# Designing a nanobody against a HIRAN domain-containing protein

The target is a HIRAN domain-containing protein from Pseudomonadota.

Target sequence: MLALLLGAGIASAQEQLTEAKVLLQSSRVAGFRYYEGRKLWPSMQLKDNLTLVREADNTYDANAVRVEWQGHKLGYVPRAENTALARFMDHGQHMEARITALSKDKRRGRWIEFDVYLSH

Starting nanobody, numbered sequentially along its chain: QVQLVESGGGMVQPGGSLRLSCAASGFTFLTLMESWVRRAPGKGPEWVSDIIGFGGKAYYADSVKGRFTISRDNAKNTLYLQMNSLKPEDTALYYCVKVYLRSRQLKLSWGQGTQVTVSS

Predicted structure:
Amino acid sequence: MLALLLGAGIASAQEQLTEAKVLLQSSRVAGFRYYEGRKLWPSMQLKDNLTLVREADNTYDANAVRVEWQGHKLGYVPRAENTALARFMDHGQHMEARITALSKDKRRGRWIEFDVYLSH
Amino acid sequence: QVQLVESGGGMVQPGGSLRLSCAASGFTFLTLMESWVRRAPGKGPEWVSDIIGFGGKAYYADSVKGRFTISRDNAKNTLYLQMNSLKPEDTALYYCVKVYLRSRQLKLSWGQGTQVTVSS
């Protein structure tokens, strides 16, 4: 009984830490129209993984975080929303991102929204 | 909702020491990172030191490594910056920053700042 509770408790806590993801923010990809997103639109789907890449040497924004889909540049995390993310990434924290909306409007064009998670 | 109040700034000669404090109140959300950020005259913000989580790993800008120490007293909900071997280039307005989750969004709260002036 005691050994099972300790083992289950330790494994459950460690399993939650290794599998737990904390939703940090929801963002829209900034600059989406200037990169490959329109060409890639037919291939992207809800819940697709996005890769966040730190661009610490970006001369326009020292906190720049690039958003990629399958190695293709889609744009950036908005400048107004990237300060804390950049700090976390610079300290080696692991970030995951997933598409939450694919939106198309005749007047506003196309954009995607994504959630950012802090994970282990 | 979060209120941050810095104290401990002042005028000091080169080689001197100061200890900055940042008291936090009105806080009920998960804190992910706490930081000291400074603005020297005519310059943009410089992230001086970060501490991740409760008593987590501390990080320092190269310009202050070995001279400054960040710490936290969780019981008092207070963040500290011990500044030793102060130099004229450390002259700046020093802000306390708290990075936290609120309603599934990553938020930053800034204090009003406390002035540190190092001059001979």

The structures and effects on binding described here come from computation, so treat them as plausible estimates, not measurements.

## The surface facing the target's helix

What does L32F do in the binder's CDR1? It ranks about the same, and the starting design remains the current lead. Leu32 rests against target Phe88, and the larger ring also reaches target Val22 and Leu24. Elsewhere, binder Leu108 meets target Thr83, while binder Leu106 loses its backbone hydrogen bond to target Leu24. The gains and the loss may cancel.

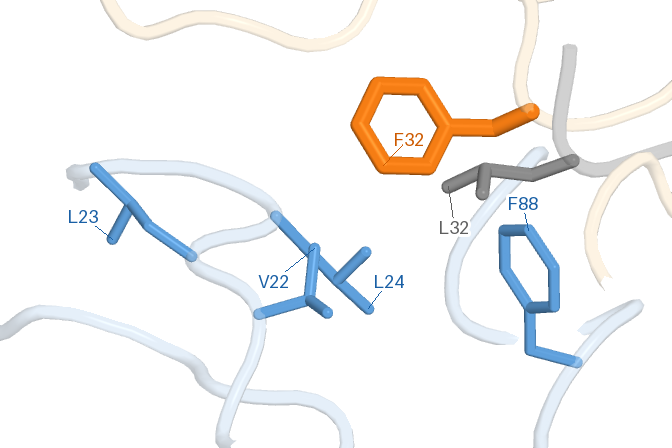
L32F near target Val22, Leu23, Leu24 and Phe88, with the old side chain gray, the new one orange and target residues blue. Each close-up shows one of several predicted models, with close polar atoms joined by dashes; some don't hold up in repeat predictions, and the text doesn't count them.

How does Y59T fare in CDR2? This replacement ranks worse. Tyr59 lies against target His91 and hydrogen-bonds to its backbone. The threonine variant cannot be placed reliably, but its short side chain probably lacks the reach to do both jobs.

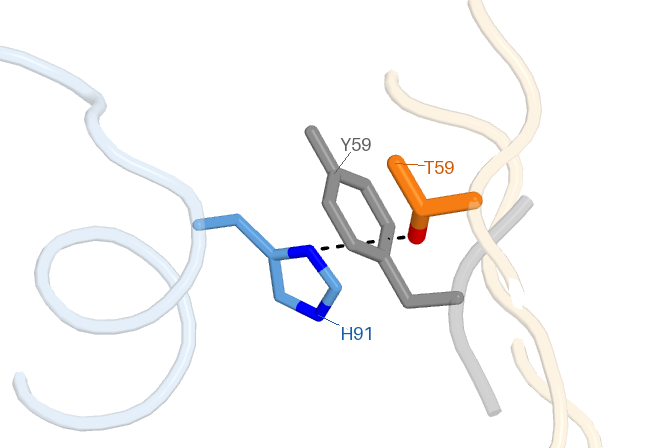
Y59T beside target His91.

What about Y59S at the same position? It ranks far worse, also with an uncertain pose. Serine, like threonine, keeps a hydroxyl but lacks the ring that carries it toward target His91. It offers even less packing surface than threonine, which may explain the larger drop.

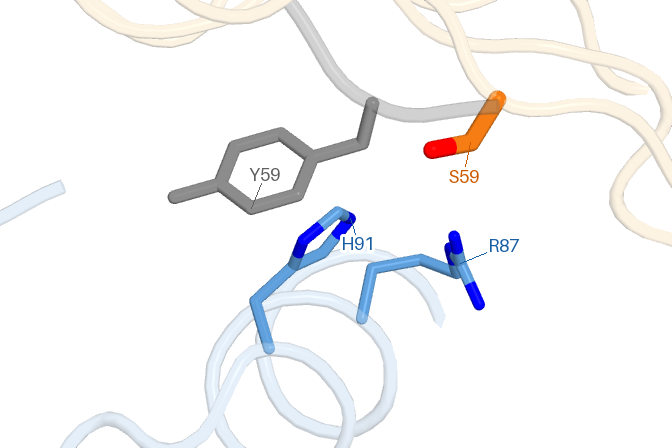
Y59S with target Arg87 and His91.

What happens with M33F in CDR1? The ranking is essentially unchanged, so methionine stays. Met33 contacts target Arg87 and Phe88. Phenylalanine keeps both and adds target Ala84, but binder Val99 loses its own contact with that alanine. The ring seems to redistribute the packing without improving it.

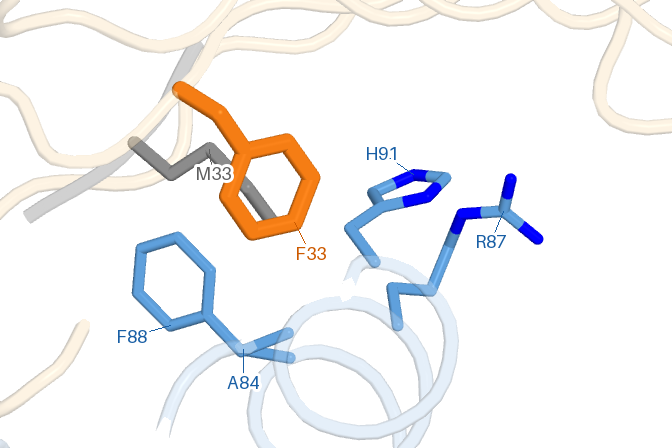
M33F among target Ala84, Arg87, Phe88 and His91.

Where does the CDR2 replacement D50Q rank? Far worse than the current lead. Asp50 forms a salt bridge with target Arg87 and both touches and hydrogen-bonds to target His91. The variant has no dependable pose, but the missing charge is a likely cause: glutamine can make hydrogen bonds, but no salt bridge.

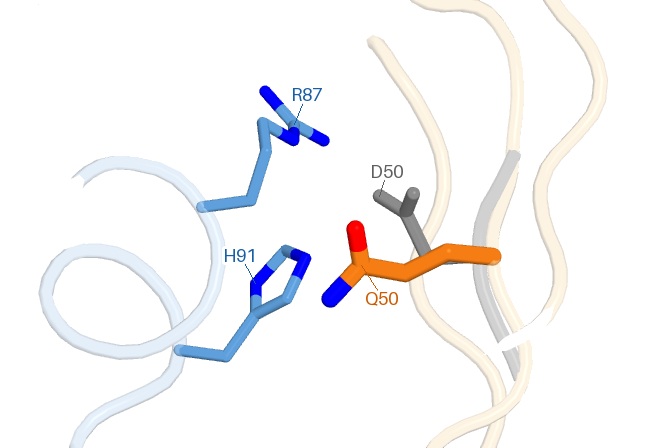
D50Q laid onto the earlier design's pose, with target Arg87 and His91.

What is the effect of V99E in CDR3? The design ranks worse. Val99 makes a small nonpolar contact with Ala84 on the target's helix. Where glutamate would sit is unclear, though burying a charge against an alanine methyl group would probably be costly.

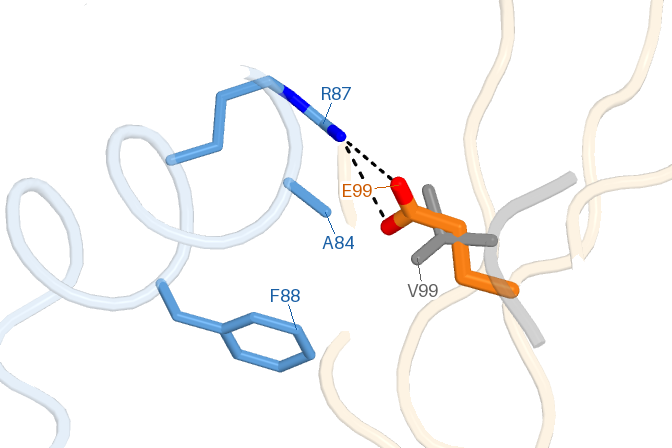
V99E near target Ala84, Arg87 and Phe88.

Back in CDR1, how does M33L compare? It ranks worse, and the modelled complex is too uncertain to show whether the contacts with target Arg87 and Phe88 survive. Since phenylalanine is tolerated and leucine is also hydrophobic, shape or reach probably matters here. Leucine is branched and shorter than either alternative.

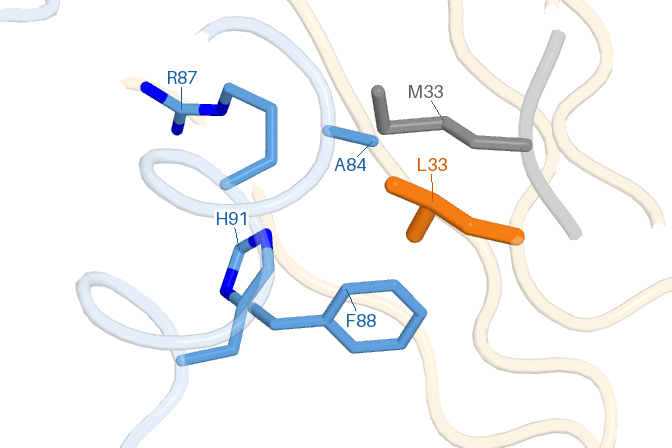
M33L with target Ala84, Arg87, Phe88 and His91.

What does an aromatic side chain do in D50Y? This step ranks far worse and leaves the binder's placement unresolved. Tyrosine cannot form the salt bridge to target Arg87, and its bulk may crowd target His91. Together with D50Q, this suggests that the position needs a compact, negatively charged residue.

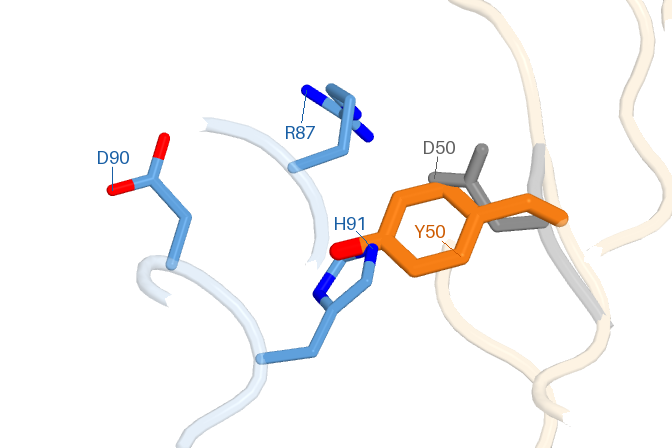
D50Y superimposed on the earlier design's pose, near target Arg87, Asp90 and His91.

How does a flexible polar side chain fare in Y59Q? It ranks far worse, with no trustworthy pose. Glutamine is longer than serine or threonine and can donate hydrogen bonds, yet all three fall behind tyrosine. The common loss is the aromatic ring against target His91, which is probably what matters.

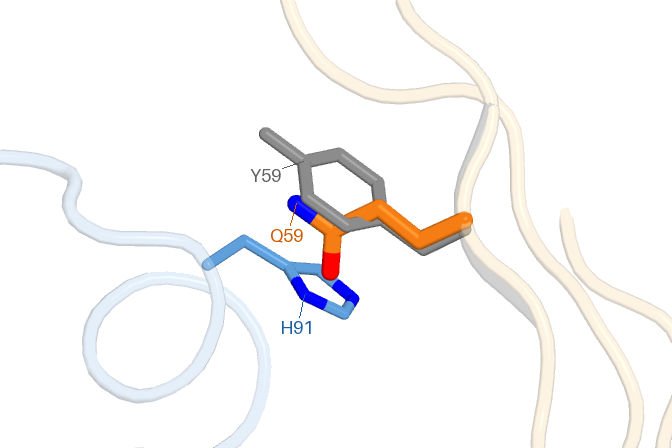
Y59Q next to target His91.

## The CDR2 loop

What comes of G53V? It ranks better and becomes the current lead. Neither glycine nor valine makes a consistent contact with the target, so contacts do not explain the gain. Valine allows fewer backbone conformations and may help hold the loop in a useful shape.

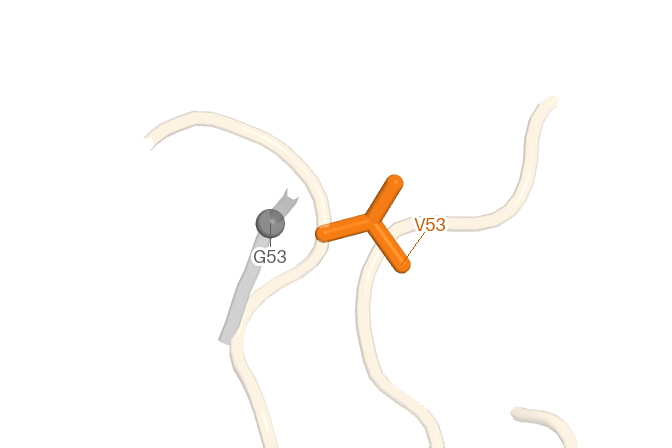
G53V, with no target residue close enough to be drawn.

With Val53 in place, what does G56N do? The design ranks better, and Asn56 is carried forward too. Position 56 has no stable target partner before or after. Nearby, binder Ile52 regains a contact with target Gln93 that is also seen in the starting design, so the benefit may come indirectly through the loop's shape.

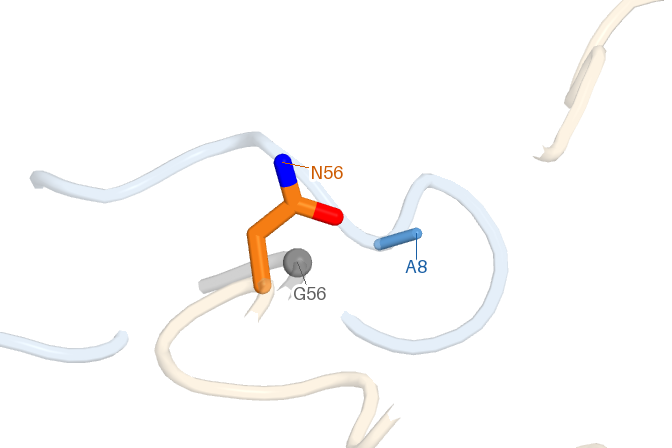
G56N near target Ala8, with the old binder laid onto the new pose.

## CDR3 along the target's strand

How does the design respond to Q105R? It ranks worse, so glutamine is kept. In the current lead, Gln105 lies against target Gln25 and hydrogen-bonds to the backbone of target Ser26. Arginine loses both interactions and only grazes target Leu24. The shorter, neutral amide appears to fit this strand more closely.

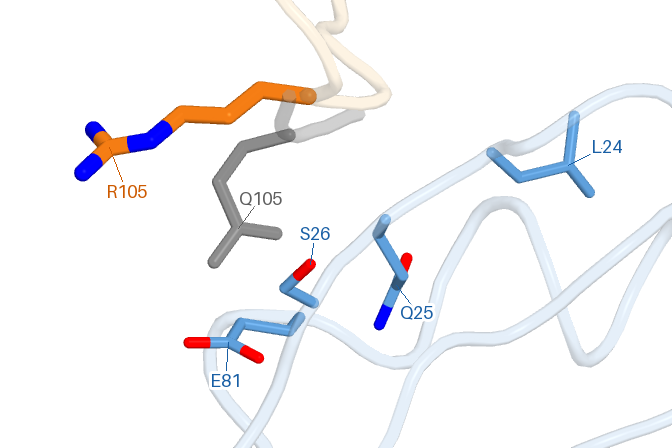
Q105R with target Leu24, Gln25, Ser26 and Glu81.

And R104G, one position earlier? This replacement ranks far worse. Arg104 contacts target Leu23, shares a backbone hydrogen bond with target Ser26 and forms a salt bridge with target Asp115. Glycine merely skims the target strand from Leu23 to Ser26. Besides removing packing surface and charge, it may make CDR3 too flexible to hold its backbone against the strand.

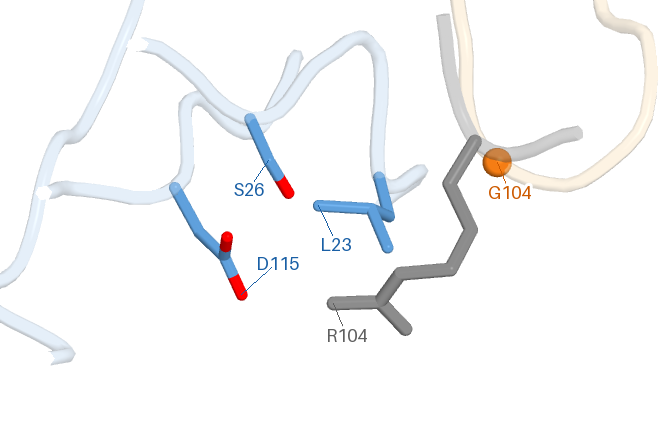
R104G near target Leu23, Ser26 and Asp115.

## The loops around target Phe88 and Gln93

What does G55L change in CDR2? It ranks better, and Leu55 joins Val53 and Asn56 in the current lead. Gly55 has no persistent target contact, and leucine only brushes target Gln93. So light a touch hardly explains the result, and a more constrained loop may contribute.

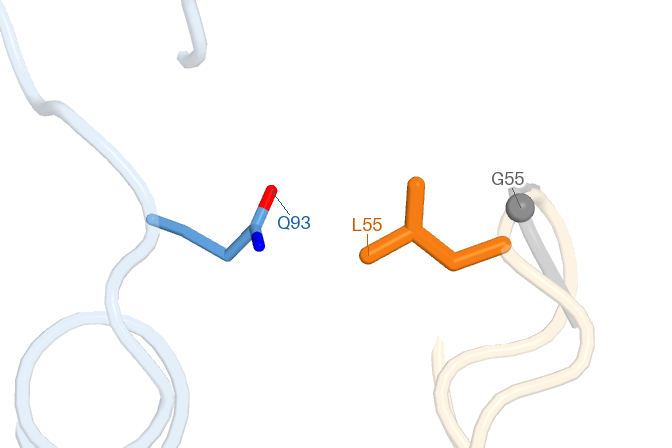
G55L beside target Gln93.

What happens when L32D puts a charge into CDR1? The variant ranks far worse. Aspartate still meets target Phe88, but a carboxylate is probably a poor partner for that nonpolar ring, where leucine and phenylalanine both serve. CDR3 changes too: binder Leu101 loses target Leu24, binder Gln105 loses its packing against target Gln25, and binder Leu106 loses its backbone hydrogen bond to target Leu24. Hydrogen bonds gained between binder Arg104 and target Ser26 apparently do not compensate.

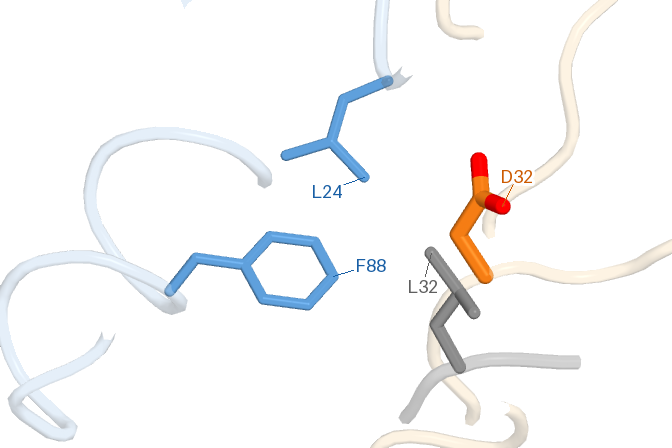
L32D with target Leu24 and Phe88.

How does F54V fare in CDR2? It ranks worse. In the current lead, Phe54 nestles against target Phe88, Gln93 and Leu118, while valine keeps no regular contact and seems too short to span this patch. Binder Arg104 gains a backbone hydrogen bond to target Ser26, without rescuing the ranking.

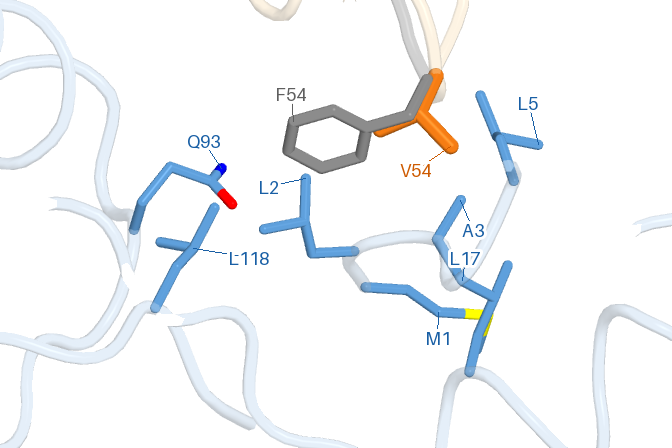
F54V with nearby target residues, including Leu17, Gln93 and Leu118.

What about F54D? This step also ranks worse. Like valine, aspartate gives up the contacts with target Phe88, Gln93 and Leu118. Since a nonpolar and a charged replacement both fall behind, the missing ring is the likeliest shared cause.

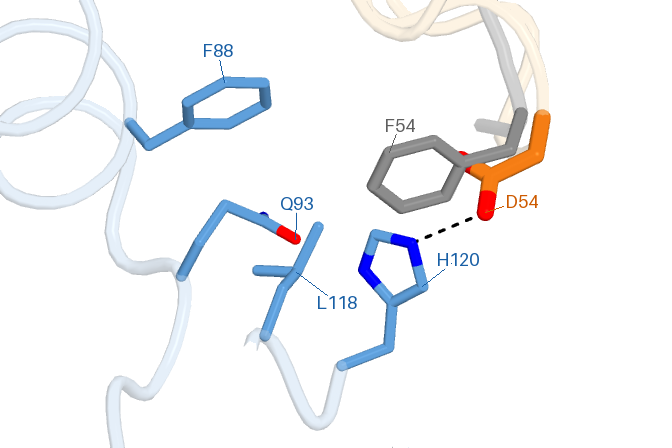
F54D near target Phe88, Gln93, Leu118 and His120.

Where does I52W, in the same loop, rank? Far worse, so the current lead stands. Ile52 fits among target Phe88, His91 and Gln93. The tryptophan variant yields no reliable arrangement of the complex, but its double ring is plausibly too large for that space.

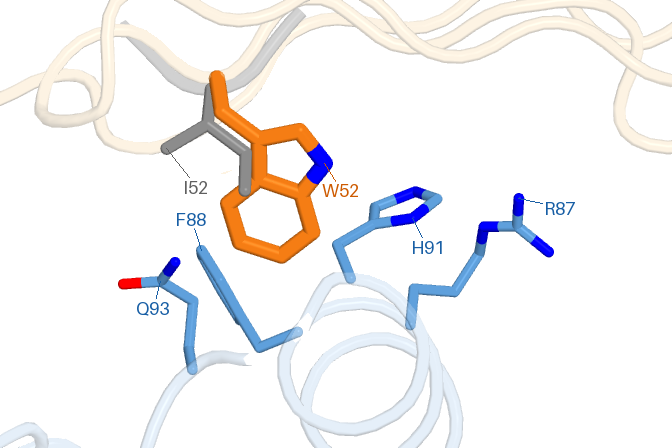
I52W laid onto the earlier design's pose, with target Arg87, Phe88, His91 and Gln93.

## The whole interface

The best design overall carries G53V/G55L/G56N. It ranks far better than the start, and its interface is predicted with confidence.

Final sequence: QVQLVESGGGMVQPGGSLRLSCAASGFTFLTLMESWVRRAPGKGPEWVSDIIVFLNKAYYADSVKGRFTISRDNAKNTLYLQMNSLKPEDTALYYCVKVYLRSRQLKLSWGQGTQVTVSS

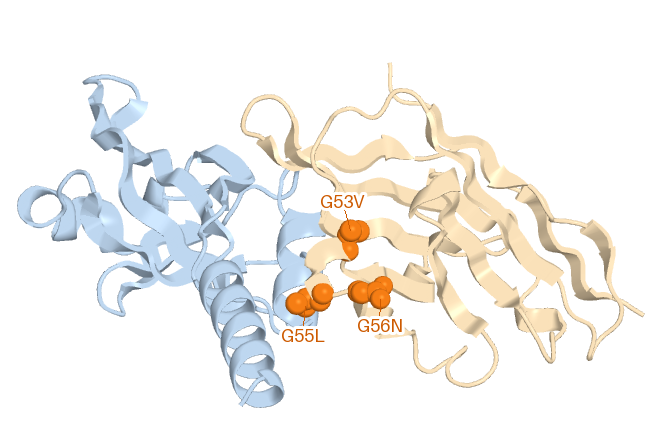
The final complex, with the target pale blue, the binder pale orange and the side chains that differ from the start as orange spheres.

At the target's helix, the predictions favor a compact acid at binder position 50 to pair with target Arg87 and His91, and tyrosine at 59 against that histidine. Around target Phe88, they favor hydrophobic binder residues of suitable shape: leucine or phenylalanine at 32, methionine or phenylalanine at 33, isoleucine at 52 and phenylalanine at 54. Binder Val99 covers target Ala84, while framework Trp47, which is never varied, contacts target Thr83 and Arg87.

Along the target's strand, the predictions favor binder Arg104 and Gln105, although the arginine's salt bridge is absent from the final model, where it keeps only its contact with target Leu23. Binder Leu101 and Leu106, both untested, lie against target Leu24. Within CDR2, Val53, Leu55 and Asn56 are preferred to glycine despite little direct contact.

The changes to avoid, on these predictions, are removing the charge at binder position 50, putting acids at 32 or 99, losing the rings at 54 or 59, and placing leucine at 33, tryptophan at 52, glycine at 104 or arginine at 105.